# Mutating a nanobody against Enhancer of rudimentary homolog

The target was Enhancer of rudimentary homolog from Chlorellaceae.

Target sequence: MSLEDKRHTIVLLQTGRDKSSRTFSDFDSTADALTGICSMYEKLLRELNPHLAEMTYELDDLFAYLDRLPEVSMLIYDPSLDAYTPHTRAWVKKAALAQLQGLAAPMR

Starting nanobody, numbered sequentially along the chain: DVQLQASGGGSVQAGGSLRLSCVASQNVSRFLILGWYRQVPGSQRERVALIFGEDPEYAGSVEGRFTISRDNAKNSIYLQMNNLKPEDSAVYYCRAHNALIYWGQGTQVTVSS

This is the structural model for those sequences.
Amino acid sequence: MSLEDKRHTIVLLQTGRDKSSRTFSDFDSTADALTGICSMYEKLLRELNPHLAEMTYELDDLFAYLDRLPEVSMLIYDPSLDAYTPHTRAWVKKAALAQLQGLAAPMR
Amino acid sequence: DVQLQASGGGSVQAGGSLRLSCVASQNVSRFLILGWYRQVPGSQRERVALIFGEDPEYAGSVEGRFTISRDNAKNSIYLQMNNLKPEDSAVYYCRAHNALIYWGQGTQVTVSS
Repeated sequence: MSLEDKRHTIVLLQTGRDKSSRTFSDFDSTADALTGICSMYEKLLRELNPHLAEMTYELDDLFAYLDRLPEVSMLIYDPSLDAYTPHTRAWVKKAALAQLQGLAAPMR
Repeated sequence: DVQLQASGGGSVQAGGSLRLSCVASQNVSRFLILGWYRQVPGSQRERVALIFGEDPEYAGSVEGRFTISRDNAKNSIYLQMNNLKPEDSAVYYCRAHNALIYWGQGTQVTVSS
């Protein structure tokens, strides 16, 4: 049985200056939400270079990208409060680093 | 594939200036992130400056003294280094990133007291 965090998590994003670029996505767990953040950057890289078969980036590249977005935050469900608690961009970056260090596997 | 050729290093007295150049084999406008890193023996490479899209960013230790720029017509990126200090002595590497990471071969900068 996994002891992994199963708290429902909402990712709030604004990707451009226009408020119409505001979106949110929900995930069954915080781990899935953090993977979703990485996947967003990876999708950008694939769109810029659709003919390349492989992809490589460093976490600092992801962080540089995230720092340029007008909004990046998470709402994480806390069962003890029966409410979502907000988490800043800085928290999201720290959590993403921690998750990637735990995954250790090379990208293909 | 992409090749990066770094040049412009050399020896200079503290307080002096150098301009590093990096010529790419492809158009530099095609990269999401362009940058300069430096490394002293026994340490990991550290980021000195980058351009993300059109926006430059600098390490705190070089802000105000170094300027990163690019010239799309010459497929080049530059690092203007002013008011150099002995602590700036290192091998400097240019870096380009789109879906892969490409490195130049490095150019030595030596700053003497």

Every structure here, and every gain, loss or tie in binding, was computed rather than measured.

## 1. Phe52 to Pro

For the Phe52 to Pro variant, predicted affinity declined sharply. In the nanobody's CDR2, Phe52 had rested against the target's helical residues Ala64, Tyr65 and Arg68. Proline, which is shorter and constrains the backbone, probably could not cover that patch, and no reliable complex emerged. The starting sequence remained the working design.

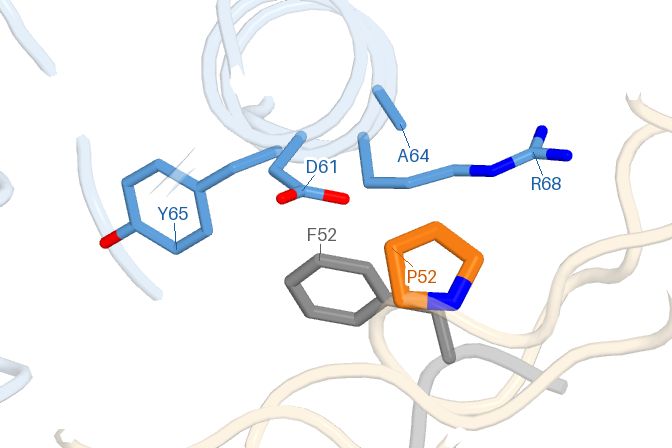
Phe52 to Pro, with the old side chain in gray, the new one in orange, and target Asp61, Ala64, Tyr65 and Arg68 in blue. These views use one predicted model apiece and draw its polar contacts as dashes; the discussion ignores those that don't recur across predictions.

## 2. Asp55 to Arg and Asn98 to Phe

This candidate combined Asp55 to Arg with Asn98 to Phe, and was predicted to bind far more loosely than the working design. The backbone of CDR2's Asp55 had hydrogen-bonded to target Arg68, and CDR3's Asn98 had hydrogen-bonded to target Asn49. The candidate's placement was uncertain. Repulsion between arginines or the bulky ring could have been responsible.

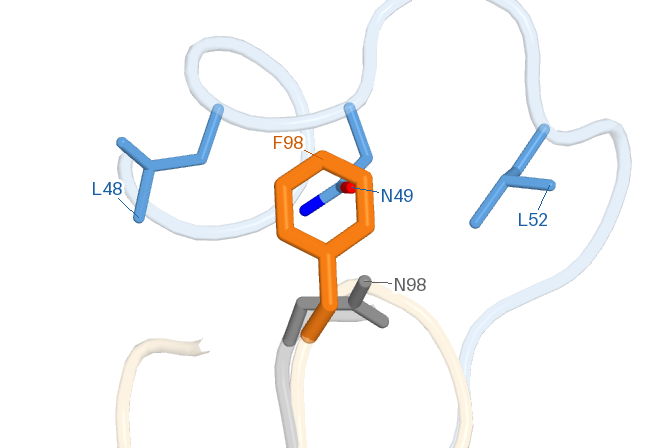
Asn98 to Phe, overlaid on the earlier pose, near target Leu48, Asn49 and Leu52.

## 3. Ala99 to Gly

Ala99 to Gly appeared to improve predicted binding. This CDR3 residue gave up its contact with target Asn49 but kept its backbone-to-backbone hydrogen bond with target Thr56. Removing the methyl group may have let the two backbones meet more comfortably. Gly99 entered the working design.

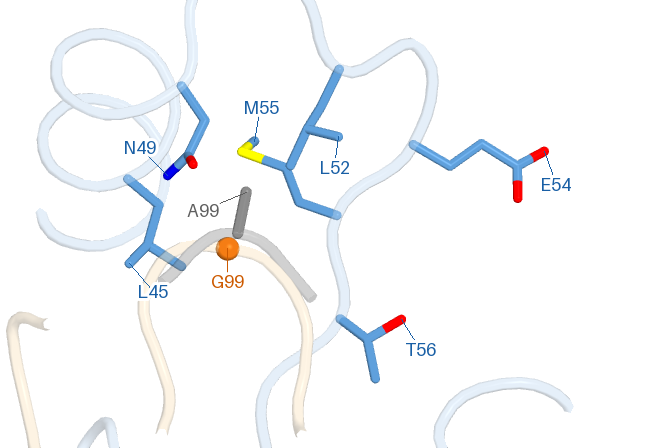
Ala99 to Gly among target Leu45, Asn49, Met55 and Thr56.

## 4. Gly53 to Arg and Asn98 to Thr

After Gly53 to Arg and Asn98 to Thr, the binder showed a gain in computed affinity. In CDR2, Gly53 had made no lasting contact, and arginine only grazed target Leu44. Thr98 retained the backbone hydrogen bond to target Asn49 but lost asparagine's contact with target Leu48. These contacts did not explain the gain, and neither mutation could be credited alone. Both were carried forward.

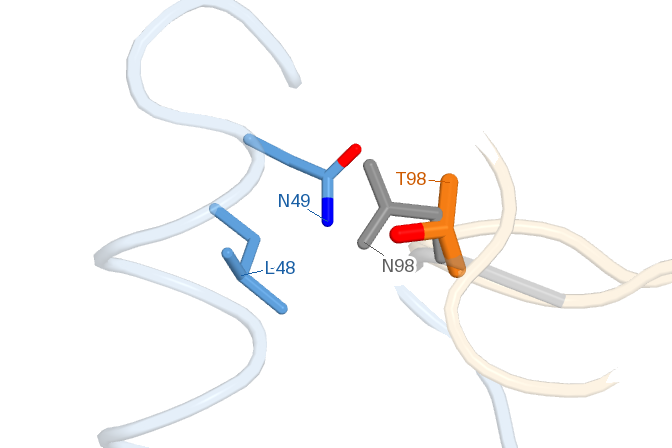
Asn98 to Thr beside target Leu48 and Asn49.

## 5. Arg95 to Ser and Leu100 to Ile

Together, Arg95 to Ser and Leu100 to Ile were expected to weaken binding greatly. In CDR3, Arg95 had formed salt bridges with target Glu58 and Asp61, while Leu100 touched target Leu52. The candidate found no dependable binding position. Losing the positive charge was a plausible cause, though isoleucine's branching may also have mattered.

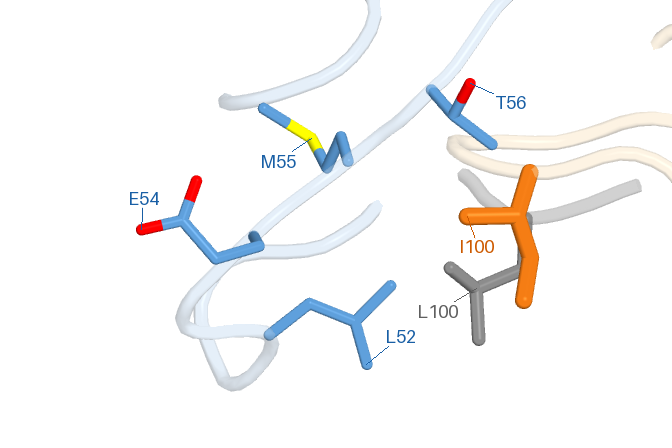
Leu100 to Ile, overlaid on the earlier pose, near target Leu52, Glu54 and Met55.

## 6. His97 to Asn and Thr98 to Ile

Introducing His97 to Asn and Thr98 to Ile gave a steep decline in predicted binding. Asn97 preserved histidine's hydrogen bond to target Tyr41 and added one to target Asp61, but lost the ring's contacts with target Leu45 and Tyr57. Ile98 kept the backbone bond to target Asn49 and leaned against that residue.

Elsewhere, binder Arg30 gained hydrogen bonds to target Asn49, while the salt bridge from binder Arg95 to target Glu58 and the contact from binder Ile101 to target Tyr57 disappeared. The extra hydrogen bonds apparently could not offset these losses.

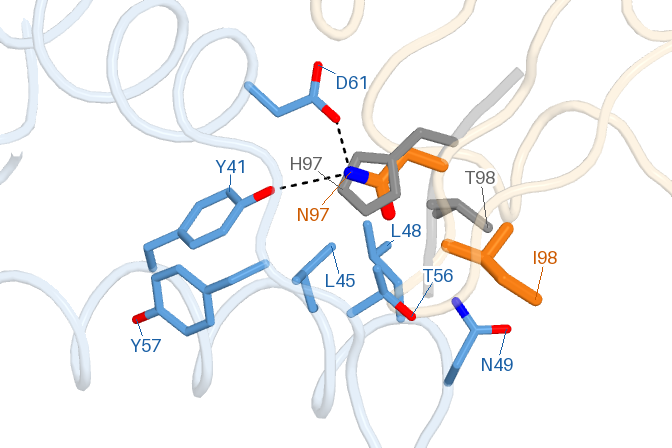
His97 to Asn and Thr98 to Ile, with target Tyr41, Leu45, Asn49, Tyr57 and Asp61.

## 7. Gly99 to Val

For the Gly99 to Val variant, modelled affinity fell heavily. Glycine had paired its backbone with target Thr56, whereas valine yielded no credible complex. Its branched side chain probably crowded a spot where even alanine had been less favorable.

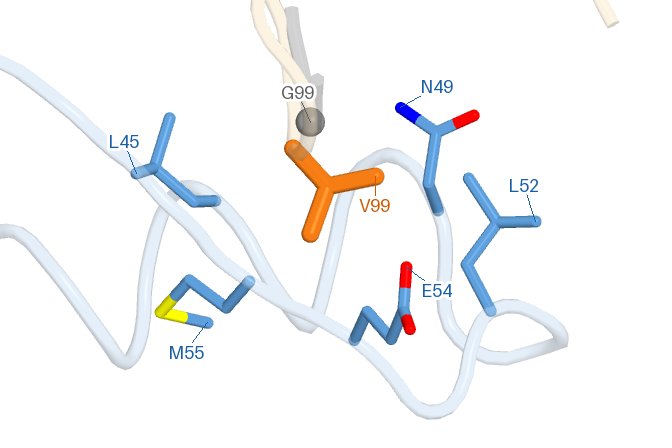
Gly99 to Val near target Leu45, Asn49 and Met55.

## 8. Phe52 to Leu

Phe52 to Leu was evaluated next, and the candidate was predicted to bind about as tightly as the working design. Leucine reached the same target residues, Ala64, Tyr65 and Arg68, suggesting that hydrophobic coverage mattered more than aromaticity. The working design kept Phe52.

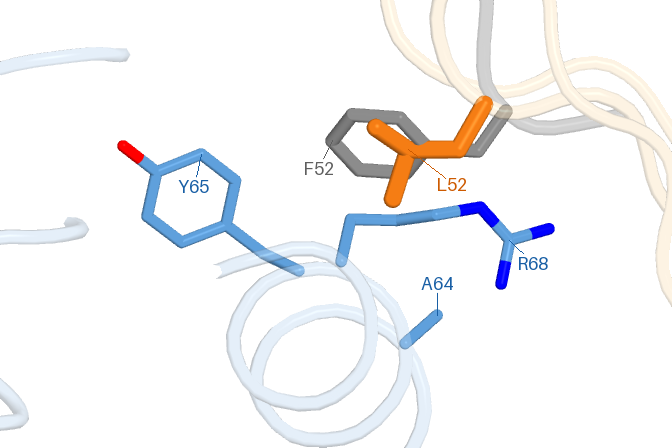
Phe52 to Leu against target Ala64, Tyr65 and Arg68.

## 9. Phe52 to Ile

Phe52 to Ile appeared to impair predicted binding severely. Isoleucine still met target Ala64 and Arg68 but missed Tyr65, and a new hydrogen bond from binder Arg30 to the backbone of target Leu48 did not compensate. Isoleucine is leucine's size but branches nearer the backbone, so shape was the likely problem.

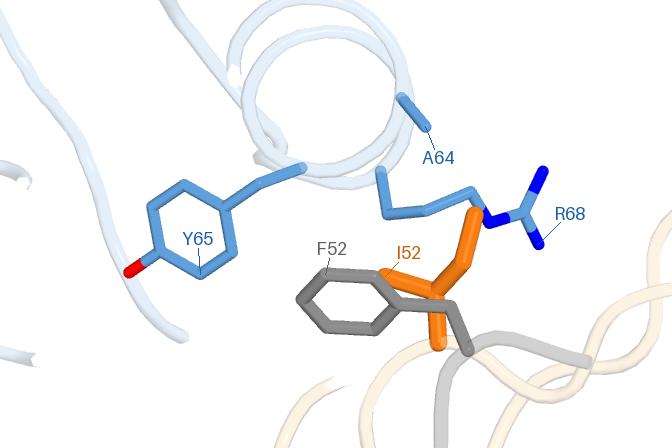
Phe52 to Ile beside target Ala64, Tyr65 and Arg68.

## 10. Phe52 to Ala and Asp55 to Leu

After Phe52 to Ala and Asp55 to Leu, the binder showed a large loss in computed affinity. Ala52 reached only target Ala64. Leu55 lay against target Arg68, which aspartate had only brushed in the working design, and binder Arg53 gained contacts with target Thr15, Tyr65 and Arg68. These additions seemingly could not replace the phenyl ring, although losing the negative charge may also have hurt.

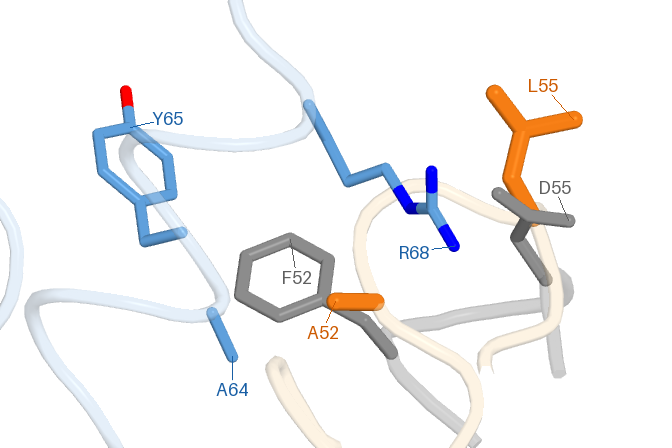
Phe52 to Ala and Asp55 to Leu, with target Ala64, Tyr65 and Arg68.

## 11. Leu32 to Ala and Arg95 to Asn

Leu32 to Ala with Arg95 to Asn was expected to weaken binding drastically. CDR1's Leu32 had nestled against target Tyr41 and Leu48, and Arg95 had paired with target Glu58 and Asp61. With both hydrophobic bulk and charge removed, no trustworthy arrangement was found, and either loss could have been decisive.

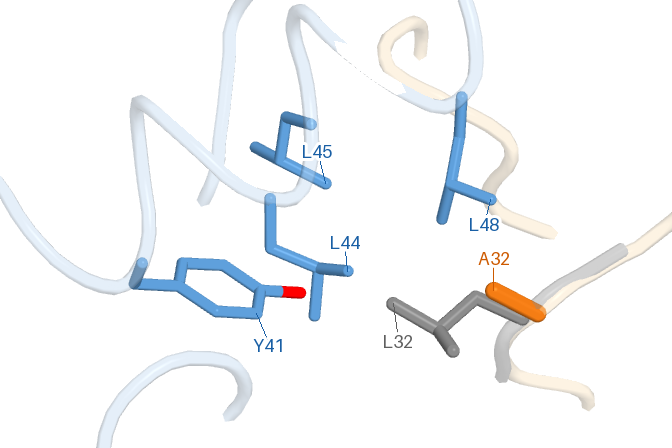
Leu32 to Ala, overlaid on the earlier pose, near target Tyr41, Leu44, Leu45 and Leu48.

## 12. Gly99 to Leu

Introducing Gly99 to Leu brought a major decline in predicted binding. The complex, in which glycine had hydrogen-bonded to the backbone of target Thr56, became poorly defined. Leucine branches farther out than valine, so side-chain bulk itself seemed to be the obstacle.

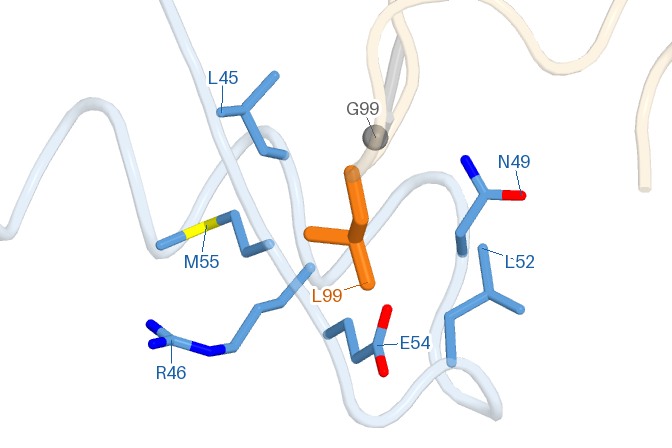
Gly99 to Leu among target Leu45, Arg46, Asn49 and Met55.

## 13. His97 to Phe

For the His97 to Phe variant, predicted affinity dropped steeply. Histidine had hydrogen-bonded to target Tyr41 while fitting against target Leu45, Tyr57 and Asp61. Phenylalanine offers a ring without polar atoms, and it gave no convincing complex. Alongside the asparagine candidate, this suggested that the site needed both ring and polarity.

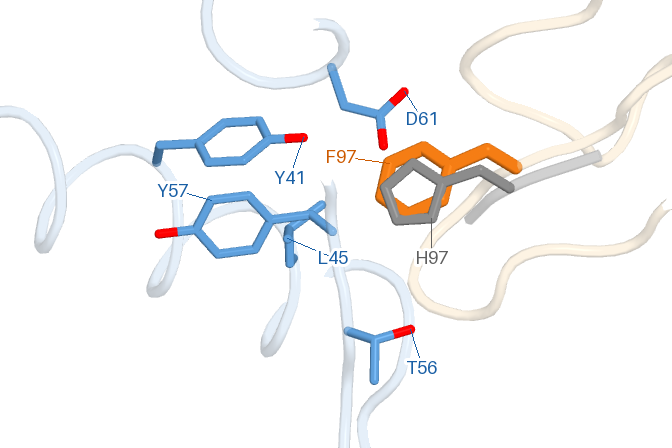
His97 to Phe among target Tyr41, Leu45, Tyr57 and Asp61.

## 14. Gly99 to Tyr

With Gly99 to Tyr under evaluation, the candidate was predicted to bind much more loosely than the working design. It could not be placed reliably on the target. The large ring presumably blocked the close approach that had allowed glycine's backbone bond with target Thr56.

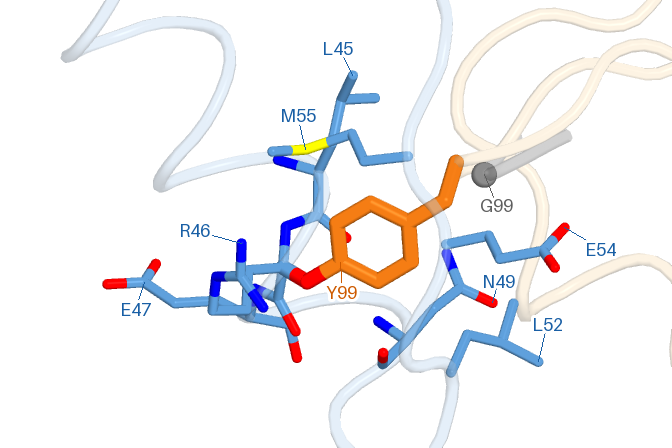
Gly99 to Tyr near target Leu45, Arg46, Asn49 and Met55.

## 15. Asp55 to Glu and Thr98 to Tyr

Asp55 to Glu with Thr98 to Tyr appeared to impair modelled binding greatly. Asp55 had lightly touched target Arg68, and Thr98's backbone had bonded to target Asn49. The candidate's position was left unresolved. Because glutamate preserves the charge, tyrosine's bulk was the likelier cause, but neither mutation was tested alone.

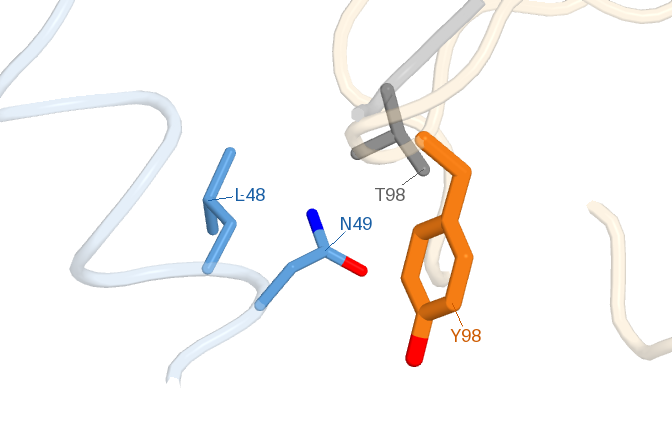
Thr98 to Tyr beside target Leu48 and Asn49.

## 16. Leu50 to Glu

After Leu50 to Glu, the binder showed a loss in predicted affinity. This CDR2 leucine had only skimmed target Ala64. Glutamate formed a salt bridge with target Arg68, but the nanobody shifted. Binder Leu32 traded target Tyr41 for Tyr65, binder Phe52 traded target Ala64 for Leu69, and binder Ile33 left target Asp61. The new charge pair apparently did not repay the disturbed fit.

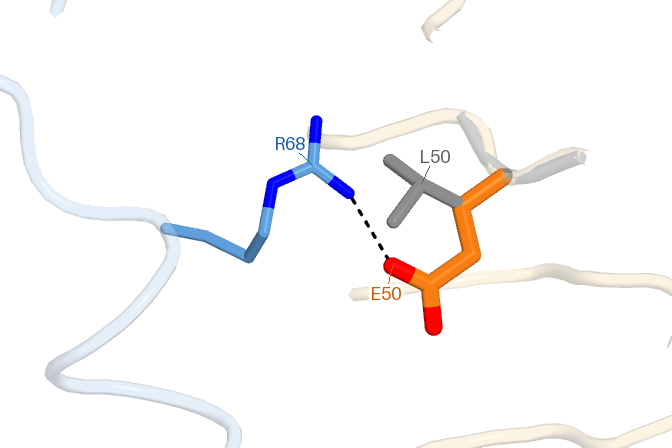
Leu50 to Glu with target Arg68, the old binder superimposed on the new pose.

## 17. Arg30 to Asp

Arg30 to Asp was expected to improve binding. Neither side chain at this CDR1 position touched the target consistently, so direct contacts did not explain the result. Asp30 joined the working design.

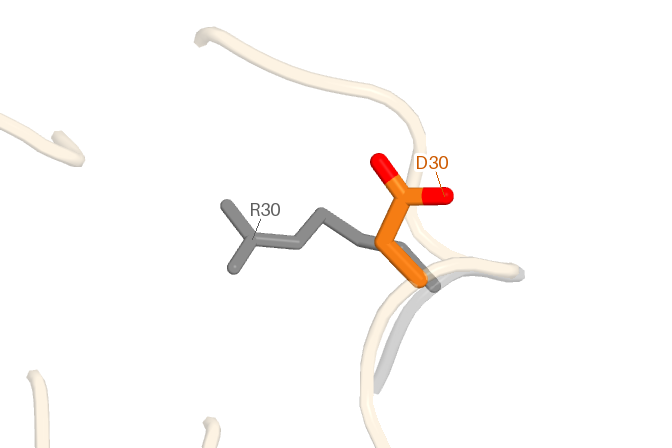
Arg30 to Asp, with no target residue near enough to be drawn.

## 18. Leu100 to Arg

Introducing Leu100 to Arg produced essentially no shift in predicted binding. Both residues touched target Leu52, and arginine's long hydrocarbon stem may have stood in for leucine. The working design kept Leu100.

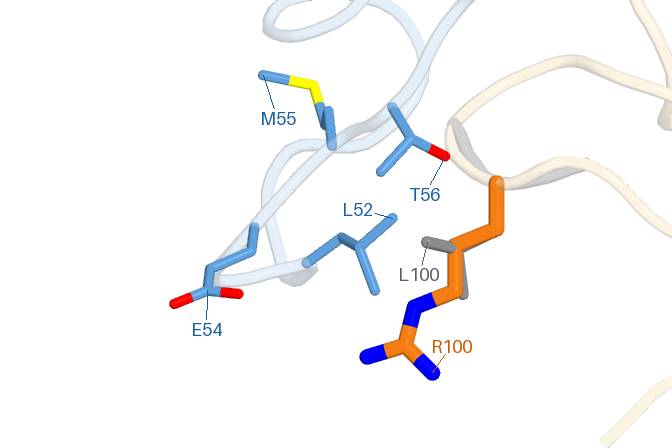
Leu100 to Arg near target Leu52, Glu54, Met55 and Thr56.

## 19. Ile101 to Phe

For the Ile101 to Phe variant, computed affinity declined sharply. This CDR3 isoleucine had lain along target loop residues Thr56, Tyr57 and Glu58, while phenylalanine gave no well-defined complex. The rigid ring was probably too large for that space, and Ile101 stayed.

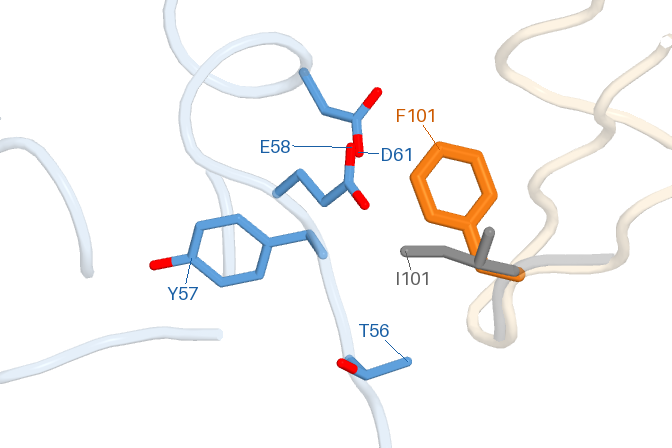
Ile101 to Phe, overlaid on the earlier pose, beside target Thr56, Tyr57, Glu58 and Asp61.

## The resulting design and the target's preferences

The best design carried Arg30 to Asp, Gly53 to Arg, Asn98 to Thr and Ala99 to Gly. It was predicted to bind far better than the starting nanobody, with a confidently modelled interface.

Final sequence: DVQLQASGGGSVQAGGSLRLSCVASQNVSDFLILGWYRQVPGSQRERVALIFREDPEYAGSVEGRFTISRDNAKNSIYLQMNNLKPEDSAVYYCRAHTGLIYWGQGTQVTVSS

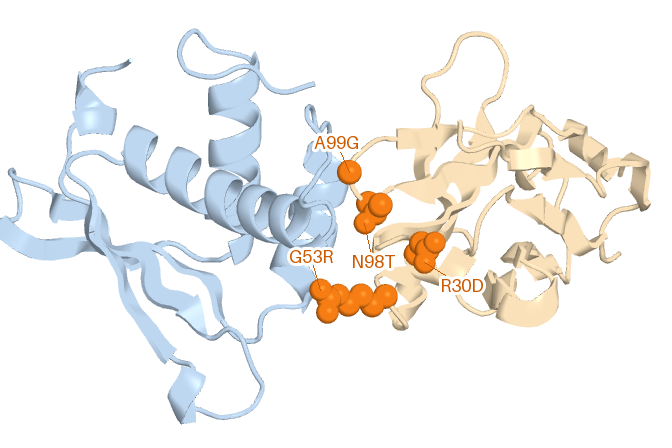
The final complex, with the target in pale blue, the binder in pale orange and the mutated side chains as orange spheres.

The predictions favored a closely fitted CDR3. Binder His97 supplied a polar ring for target Tyr41, Leu45 and Tyr57, Gly99 paired its backbone with target Thr56, and Ile101 lay along the same target loop. Position 100 was more forgiving, accepting leucine or arginine. Binder Arg95 beside target Glu58 and Asp61, and a compact Thr98 beside target Asn49, also seemed worth keeping, though both positions were changed only in combinations.

On the target's helices, the predictions favored phenylalanine or leucine at binder position 52, covering target Ala64, Tyr65 and Arg68. In the final model, binder Leu32 covered target Tyr41, Leu44 and Leu48, and binder Asp55 and Glu57 formed salt bridges with target Arg68, although those contributions were not isolated. Asp30 was favored without any steady contact.

The predictions disfavored side chains at binder position 99, phenylalanine at 97 or 101, proline or isoleucine at 52, glutamate at 50, and probably aromatic bulk at 98. Added hydrogen bonds or salt bridges did not rescue candidates that lost their existing close fit.